# Computational notebook: binder mutations against an acyl-CoA thioesterase

The most distinctive residue of this site is an asparagine. It sits in the middle of a target strand that is otherwise largely nonpolar, so a binder lying here has to satisfy one polar side chain while covering its greasy neighbours. The target is a bacterial acyl-CoA thioesterase, an enzyme of the family that cuts the thioester bond of acyl-CoA.

Target sequence: MKGVPVIRIRGYHTDIYGHVNNARYLEFFEEGRWRIFEDYLDLKGWFERGLSFFVVNINVSYIRSIEVNETIEIHSGMLKYGNKSAVLRQRIYLEGMDILCAEADVTFVTISKEMGQKTLPMEGEIRQRLEALPMIPADRVQV

That asparagine is Asn57, and its strand runs from Phe54 to Tyr62. The binder is a small designed protein of 82 residues.

Starting binder sequence: MRKITMEELREALRSERIRANVFFFNGDGEFNDLALNILYENLETGEYFYAFEEDGEWVAFQITEEEYEELHELFQEIVEEQ

The predicted pose of the binder on its target:
């Protein structure tokens, strides 16, 4: 599915009790961000222009433990746009079961190396390209 | 706020119902990821925690709800100024 990585959980993802620890969830969210940006944004072309994304805040709700040999899907979509930042919402589900395991709101900025790594406003071509990403519903699962 | 060990923090966070609010601060106006600050809430116990990494070492505290809200407001302001 475009922009949606699927990961089988292995022993090396888990602690000695067979549960994915909270730090691993951040790695899964990051994979989701790489995948959706790669699939929608010509990410190689962005980097060649000296553009990059920088995460400034992640707000995570951990809802259900993930165990060895479970398979997860990581869904990402734009939630909202601010003046200099945007928020991507990410959800980790069990594959094919529609069970929500974790949800995150990721606030990011775009910076330009050509302009001394200054934050770029969310307008013009940057905004137009980000608007090609799917949106995700505003309602957040209550934990 | 009460300083705790990282072992104590990990134990307090073994609940399935945890909220983590992770802030990535730039240093002196340039973006980097060296100044991590994390606020935790254990939704099952109502306990709050604050942890940060400095020079490769983590420091952790158990905090009150009032301290949590004060830190949250401060960190949001810092992030928005970046």
């Amino acid at each position: 599915m475009k922009g949606v990585p699927v990961i089988r959980i292995r022993g090396y993802h888990t602690d000695i009790y067979g549960h994915v620890n909270n730090a691993r969830y951040l790695e899964f969210f990051e994979e989701g961000r790489w995948r959706i940006f790669e699939d929608y944004l010509d990410l190689k072309g962005w980097f060649e222009r000296g553009l990059s994304f920088f995460v400034v805040n992640i707000n995570v709700s951990y809802i259900r433990s993930i165990e060895v040999n479970e398979t997860i899907e990581i869904h990402s979509g734009m939630l909202k746009y601010g003046n200099k930042s945007a928020v991507l919402r990410q959800r980790i589900y069990l594959e094919g079961m529609d069970i929500l395991c974790a949800e995150a709101d990721v606030t990011f900025v775009t910076i330009s190396k050509e302009m001394g790594q200054k934050t770029l406003p969310m307008e013009g071509e940057i905004r137009q390209r980000l608007e090609a990403l799917p949106m995700i519903p505003a309602d957040r699962v209550q934990v | 706020m009460r300083k705790i060990t990282m072992e104590e923090l990990r134990e307090a966070l073994r609940s399935e119902r945890i909220r983590a609010n992770v802030f990535f601060f730039n240093g002196d106006g340039e973006f980097n990821d060296l100044a991590l600050n994390i606020l935790y809430e254990n939704l099952e116990t109502g306990e709050y925690f604050y942890a940060f990494e400095e020079d490769g070492e983590w420091v952790a505290f158990q905090i009150t709800e009032e301290e949590y809200e004060e830190l949250h407001e401060l960190f949001q302001e810092i992030v928005e100024e970046q």

The binder lays its own strand, residues 18 to 23, alongside the target's. Backbone hydrogen bonds join binder Ile18, Ala20, Val22 and Phe24 to target Tyr62, Val60, Ile58 and Val56. Nothing here has been measured: the structures and the outcomes alike are computed by a model. Every mutation below is in the binder, and each variant is compared with the running best, which at first is the starting design.

## E16P

The first mutation replaces Glu16, in the loop just before the binder's strand. Glu16 hydrogen-bonds to the target's Ser65 and packs against it. E16P is predicted to make binding stronger, and it becomes the running best. Pro16 only grazes the target's Tyr62, Ile63, Arg64 and Ser65, so the contacts do not explain the gain. Proline is a stiff residue and may steady the loop, but that is a guess.

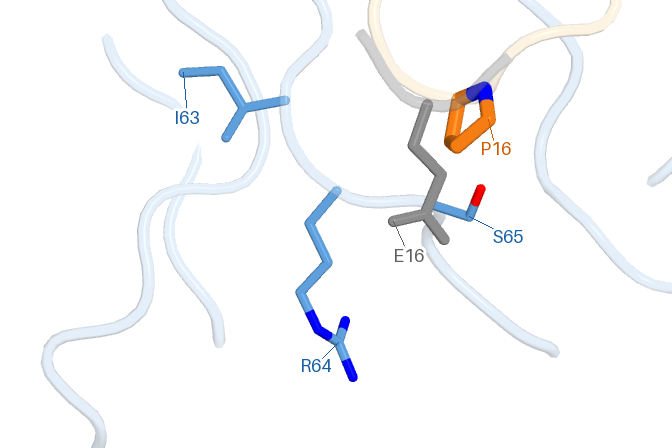
Close-up of E16P, with the old side chain gray, the new one orange and the target's Ile63, Arg64 and Ser65 blue. The close-ups each come from a single predicted structure, whose polar contacts are dashed; the text follows the consensus of the predictions, so the two can differ.

## F24I/Q82I

Phe24, at the end of the binder's strand, packs on the target's Val55, Val56 and Ile58. Gln82, the last residue, uses its backbone to hydrogen-bond to the target's Thr119. Both become isoleucine. Set against the running best, the F24I/Q82I variant is predicted to bind worse, and it is set aside. Ile24 keeps Val55 and Val56 but gives up Ile58; Ile82 packs on Val56 and loses the bond to Thr119. The binder's Leu34 gains Phe54 while its Phe31 loses Val109. Isoleucine is smaller than phenylalanine and may cover less, but the pair cannot show which mutation costs more.

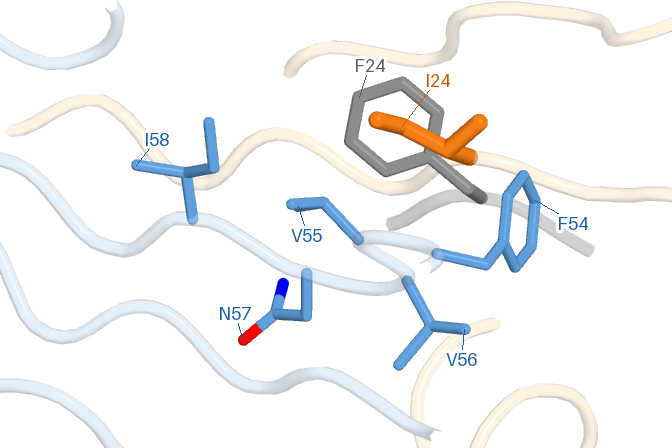
Close-up of F24I, with the target's Phe54, Val55, Val56, Asn57 and Ile58.

## R19K/F24I

F24I returns, now beside R19K. Arg19, on the binder's strand, hydrogen-bonds to the target's Ser61; Phe24 has the contacts just described. Where R19K/F24I is made, the binder's predicted affinity slips, and the running best stands. Lys19 merely brushes the target's Val60 and Ser61, without the hydrogen bond. Ile24 packs on Phe54, Val55 and Val56. The lost polar contact at Ser61 may matter, though F24I is present too.

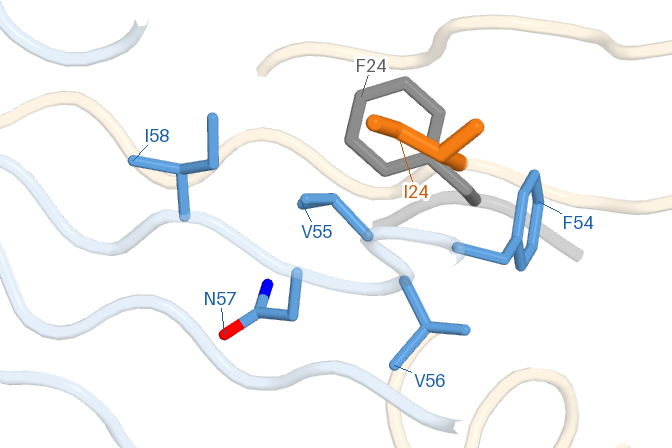
Close-up of F24I in this variant, with the target's Phe54, Val55, Val56, Asn57 and Ile58.

## F23T/F31W

Phe23, on the binder's strand, packs on the target's Asn57. Phe31, in a loop, packs on the target's Phe54, Val109 and Ile111. One becomes threonine, the other tryptophan. It would seem that F23T/F31W leaves predicted affinity for the target lower, and neither mutation is kept. Yet Thr23 hydrogen-bonds to Asn57, and Trp31 adds Val56 and a hydrogen bond to Thr119. The binder's Gln82 loses its own bond to Thr119, perhaps displaced by the larger tryptophan. On balance the contacts do not account for the result.

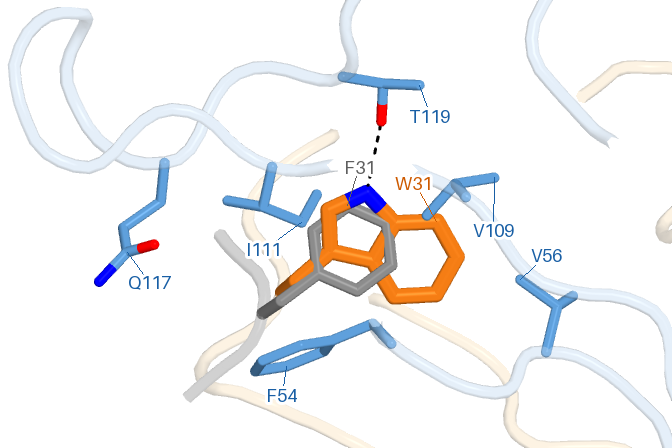
Close-up of F31W, with the target's Phe54, Val56, Val109, Ile111, Gln117 and Thr119.

## E81D

Glu81 lies near the end of the binder's last helix, where it lightly touches the target's Lys84. Aspartate keeps the negative charge on a shorter side chain. E81D is predicted to make binding weaker, so Glu81 stays. Asp81 has no lasting contact with the target, although the binder's Leu34 gains packing on Phe54. The shorter acid may simply sit too far from the positive Lys84.

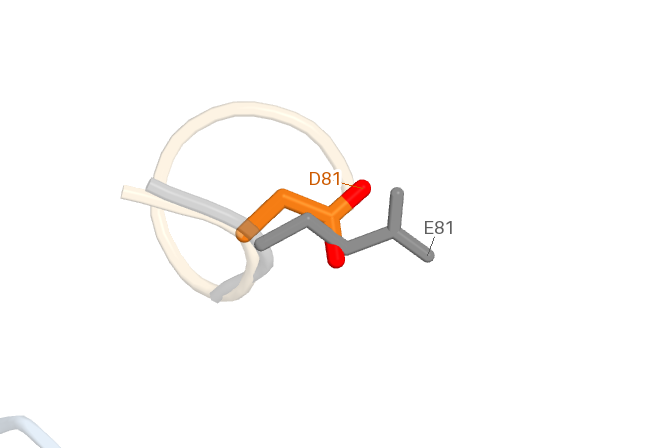
Close-up of E81D, with no target residue close enough to be drawn.

## F24I

Here F24I stands alone, replacing the phenylalanine that packs on the target's Val55, Val56 and Ile58. Against the running best, the F24I variant is predicted to bind equally well, and the running best is left unchanged. Ile24 trades Ile58 for Phe54 and keeps Val55, Val56 and the backbone bond to Val56. Isoleucine is still nonpolar, which probably suffices here. This also sheds light on the two earlier pairs: their losses point to Q82I and R19K, or to how each combines with F24I.

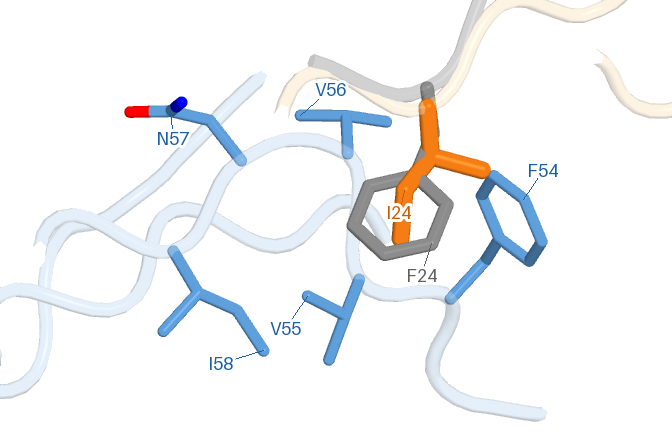
Close-up of F24I on its own, with the target's Phe54, Val55, Val56, Asn57 and Ile58.

## I18P/N21Y/N32T

Ile18 opens the binder's strand, bonding backbone to backbone with the target's Tyr62 and packing on it. Asn21 hydrogen-bonds to the target's Asn57 and packs on Asn59. Asn32, in a loop, grazes the target's Gln117. Where I18P/N21Y/N32T is made, predicted affinity slips, and all three mutations are dropped. Pro18 keeps both contacts with Tyr62. Tyr21 holds Asn59 but loses the bond to Asn57, and Thr32 grazes Phe54 instead. Elsewhere, the binder's Phe31 loses Val109 and Ile111, and Gln82 loses Thr119. Tyrosine's bulk at position 21 may disturb the fit, but nothing here isolates it.

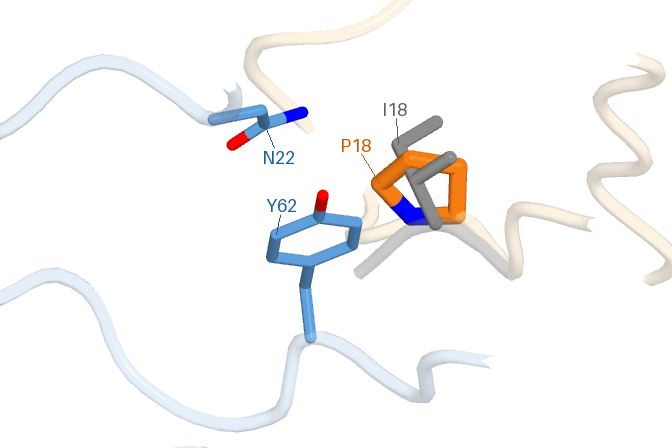
Close-up of I18P, with the target's Asn22 and Tyr62.

## V22I/V79L/Q82I

Val22, in mid-strand, bonds through its backbone to the target's Asn57 and Ile58. Val79, on the last helix, packs on the target's Val56. Gln82 holds Thr119 through its backbone. All three become larger or more nonpolar. It would seem that V22I/V79L/Q82I leaves predicted affinity higher, and the trio is carried forward. Ile22 keeps its backbone bonds and now packs on the target's Leu26 and Ile58. Leu79 adds Asn57. Ile82 gives up the Thr119 bond and lightly touches Val56, Lys84 and Val109, while the binder's Phe25 gains Val56. More nonpolar cover is a likely reason, though the credit cannot be divided.

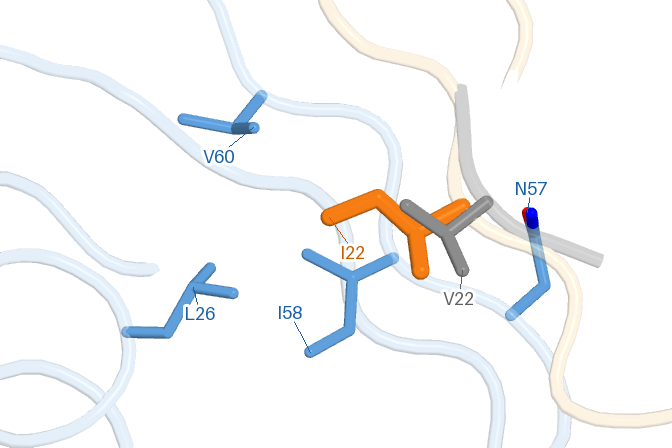
Close-up of V22I, with the target's Leu26, Asn57, Ile58 and Val60.

## A20P

Ala20 sits mid-strand, and its only listed contact is a backbone hydrogen bond with the target's Val60. A20P is predicted to make binding weaker and is not kept. Pro20 retains that bond in the model and even packs on Val60 and Tyr62, but the binder's Ile18 loses its packing on Tyr62. The bulkier ring may be taking Ile18's place there.

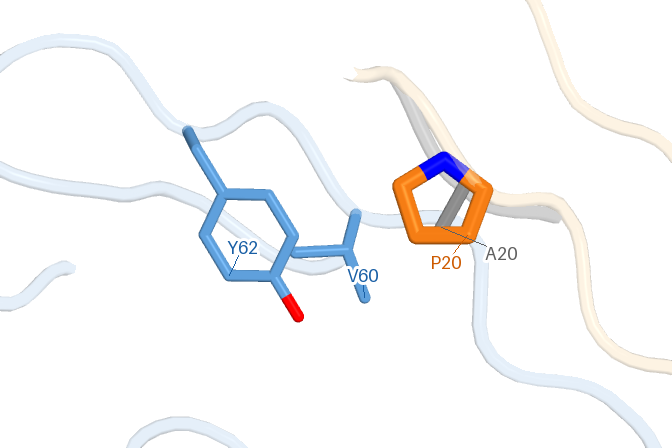
Close-up of A20P, with the target's Val60 and Tyr62.

## F24S

Position 24 comes up again, this time with serine. In the running best, Phe24 packs on the target's Val55, Val56, Asn57 and Ile58. Compared with it, the F24S variant is predicted to bind worse, and Phe24 remains. Ser24 packs only on Phe54 and Val56, keeps the backbone bond to Val56, and adds a side-chain hydrogen bond to the backbone of Val55. That bond apparently does not repay the loss of a large nonpolar side chain.

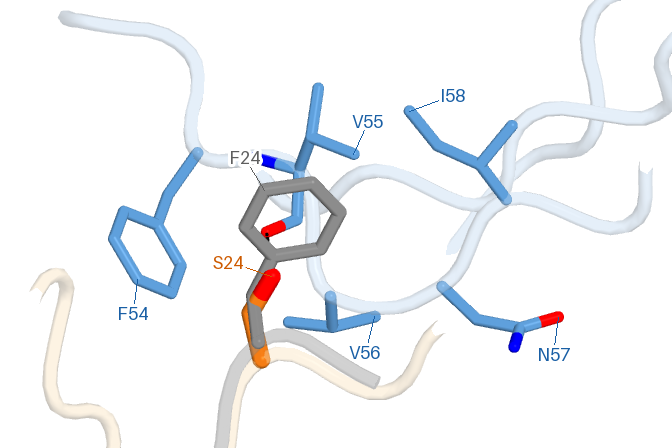
Close-up of F24S, with the target's Phe54, Val55, Val56, Asn57 and Ile58.

## P16E/I82Q

This pair restores two starting residues. Pro16 grazes the target's Tyr62, Ile63, Arg64 and Ser65; Ile82 touches Val56, Lys84 and Val109 lightly. Where P16E/I82Q is made, predicted affinity slips, and the running best keeps both its residues. Glu16 regains its hydrogen bonds and packing at Ser65, while Gln82 grazes only Lys84 and the binder's Phe25 lets go of Val56. The polar contacts at Ser65 evidently do not rescue the pair; polar Gln82 may suit the nearby valines less well than isoleucine.

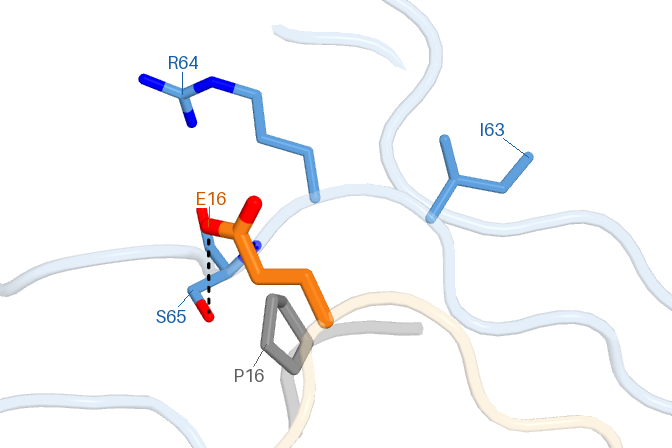
Close-up of P16E, with the target's Ile63, Arg64 and Ser65.

## I18Q/A20M

Ile18 packs on the target's Tyr62, and both it and Ala20 form backbone bonds across to the target's strand. It would seem that I18Q/A20M leaves predicted affinity where it was, so the running best does not change. Gln18 gives up its packing on Tyr62 for a hydrogen bond to the target's Asn22. Met20 packs on Leu26 and Tyr62. Both backbone bonds persist. Methionine's nonpolar contact may make up for what Gln18 loses, but the two are not separated.

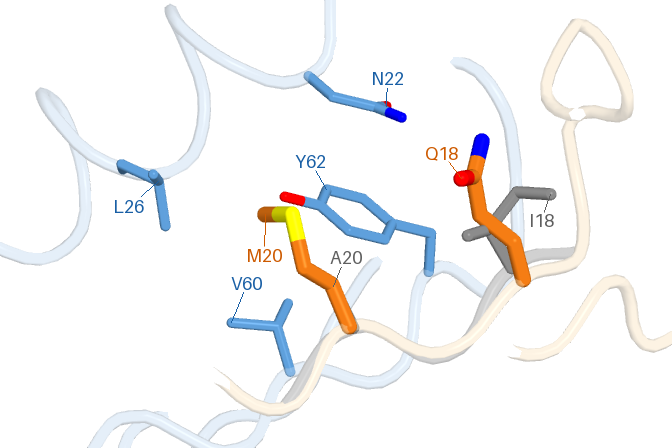
Close-up of A20M and I18Q, with the target's Asn22, Leu26, Val60 and Tyr62.

## I18V

Ile18, bonded to the target's Tyr62 and packed on it, is trimmed to valine. I18V is predicted to make binding no different, and isoleucine stays in the running best. Val18 keeps both contacts. The two side chains are close in size and equally nonpolar, which probably explains the tie.

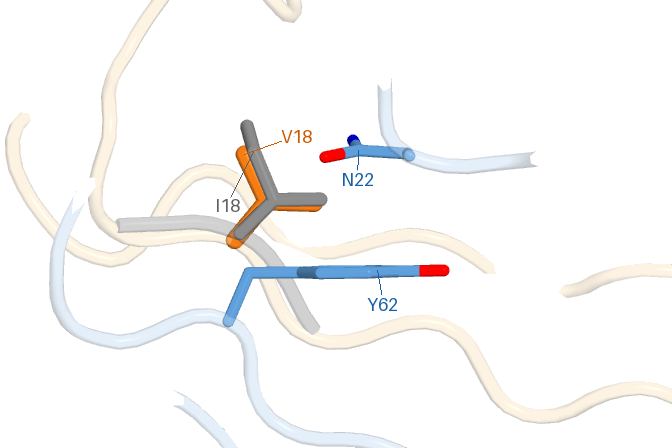
Close-up of I18V, with the target's Asn22 and Tyr62.

## I22Y

Ile22 packs on the target's Leu26 and Ile58, with backbone bonds to Asn57 and Ile58. Tyrosine now takes its place. Judged against the running best, the I22Y variant is predicted to bind equally well, and Ile22 is retained. Tyr22 keeps every one of those contacts, adds packing on Val60 and hydrogen-bonds to Tyr62. Why the extra contacts bring no predicted gain is not clear from the model.

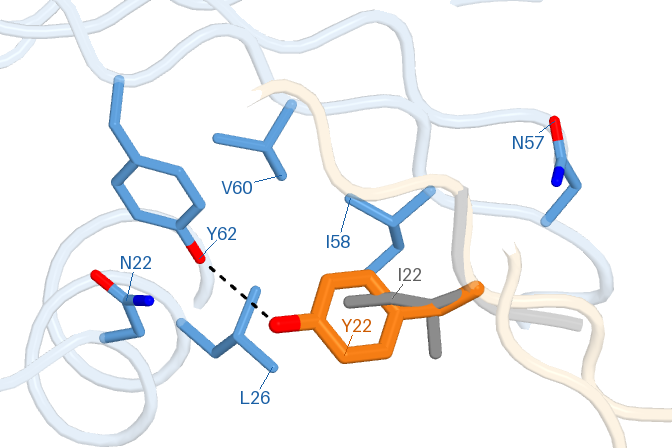
Close-up of I22Y, with the target's Asn22, Leu26, Asn57, Ile58, Val60 and Tyr62.

## I82R

Ile82 lightly touches the target's Val56, Lys84 and Val109 at the binder's tail. Where I82R is made, predicted affinity slips, and Ile82 stays. Arg82 still grazes Val56 and Lys84 but not Val109, and the binder's Phe25 loses its packing on Val56. Arginine also brings a positive charge near the positive Lys84, a likely source of repulsion.

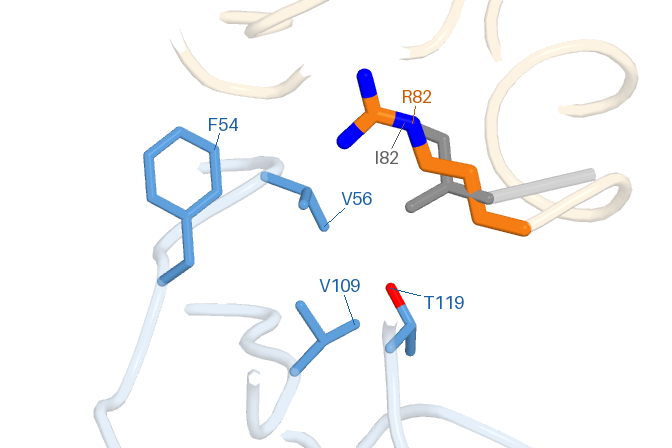
Close-up of I82R, with the target's Phe54, Val56, Val109 and Thr119.

## N21A/F24Y

Asn21 hydrogen-bonds to the target's Asn57 and packs on Asn59; Phe24 packs on Val55, Val56, Asn57 and Ile58. It would seem that N21A/F24Y leaves predicted affinity where it was, and neither mutation is adopted. Ala21 only skims Ile58 and Asn59. Tyr24 keeps Val55, Val56 and Ile58, along with its backbone bond. Tyrosine preserves the aromatic ring, which may be why position 24 tolerates it.

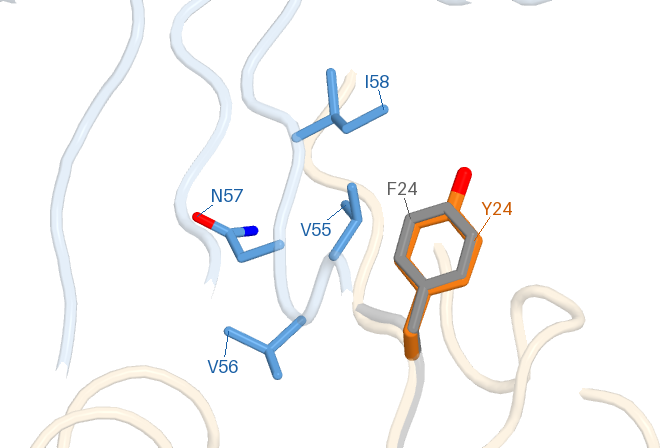
Close-up of F24Y, with the target's Val55, Val56, Asn57 and Ile58.

## R19T/F31L

In the running best, Arg19 only grazes the target's Asn59, Val60 and Ser61, and Phe31 packs on Phe54, Val56 and Ile111. Both become smaller. R19T/F31L is predicted to make binding stronger, and the pair joins the running best. Thr19 packs on Ser61, while Leu31 holds Phe54 and Val56 but releases Ile111. A short side chain may suit small Ser61 better than a long, charged one, though the two mutations are not told apart.

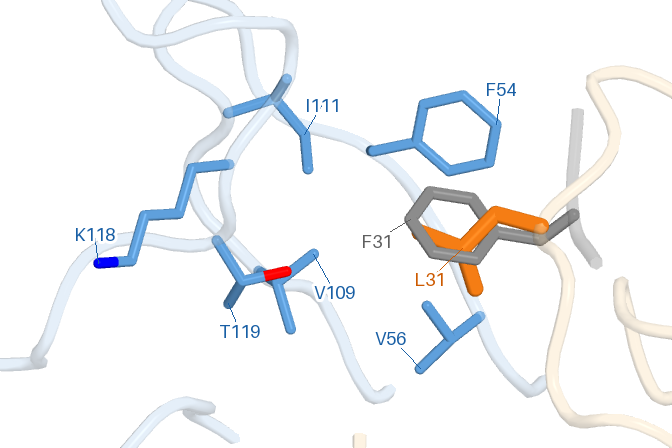
Close-up of F31L, with the target's Phe54, Val56, Val109, Ile111, Lys118 and Thr119.

## I18V/A20L

I18V returns, paired with A20L. Ile18 bonds to the target's Tyr62 and packs on it; Ala20 has its backbone bond with Val60. Next to the running best, the I18V/A20L variant is predicted to bind worse, and it goes no further. Val18 keeps its contacts, and Leu20 adds packing on Tyr62. Since I18V alone made no difference earlier, suspicion falls on A20L, whose bulk may be unwelcome despite the added contact.

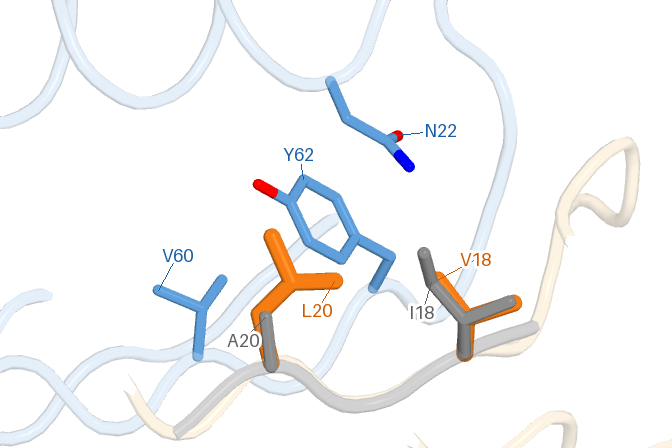
Close-up of I18V and A20L, with the target's Asn22, Val60 and Tyr62.

## The best design

The best design is the R19T/F31L variant, which also carries E16P, V22I, V79L and Q82I. It is predicted to bind far better than the starting design.

Final binder sequence: MRKITMEELREALRSPRITANIFFFNGDGELNDLALNILYENLETGEYFYAFEEDGEWVAFQITEEEYEELHELFQEILEEI

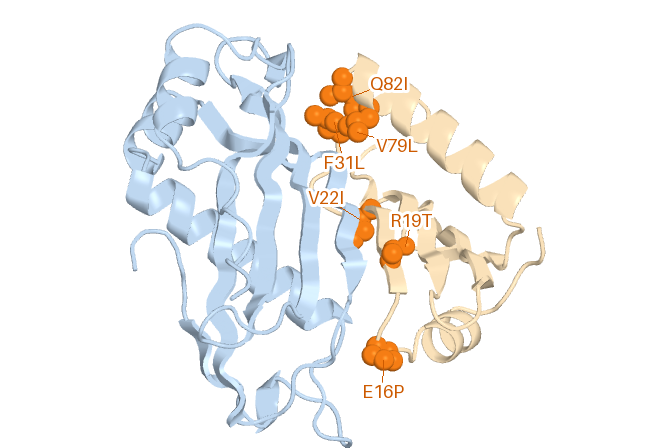
The whole final complex, target pale blue and binder pale orange, with the side chains that differ from the start as orange spheres.

## What this target wants from a binder

The predictions favor a binder strand paired with the target's strand from Val56 to Tyr62. Those backbone bonds survive in every variant, the weaker ones included, so side chains must account for the differences.

Position 24 wants a large nonpolar or aromatic side chain over Val55 and Val56: isoleucine alone holds level, tyrosine does so beside N21A, and serine is worse. Position 22 takes isoleucine or tyrosine against Leu26 and Ile58. Position 18 accepts isoleucine or valine on Tyr62. Position 20 is best left as alanine: proline is worse, leucine probably is too, and methionine was level only beside I18Q.

At the edges, proline is favored at 16, even at the cost of polar contacts with Ser65. Near Lys84, glutamate at 81 is favored over aspartate, and isoleucine at 82 over arginine, although Q82I did well in one combination and poorly in another. Leucine at 79, and threonine at 19 with leucine at 31, arrived in successful groups, so their separate worth is unknown.

What to avoid is a small polar residue at 24, added bulk at 20 and a positive charge at 82. Nor should contacts simply be counted: several variants gained some and were still predicted to bind worse.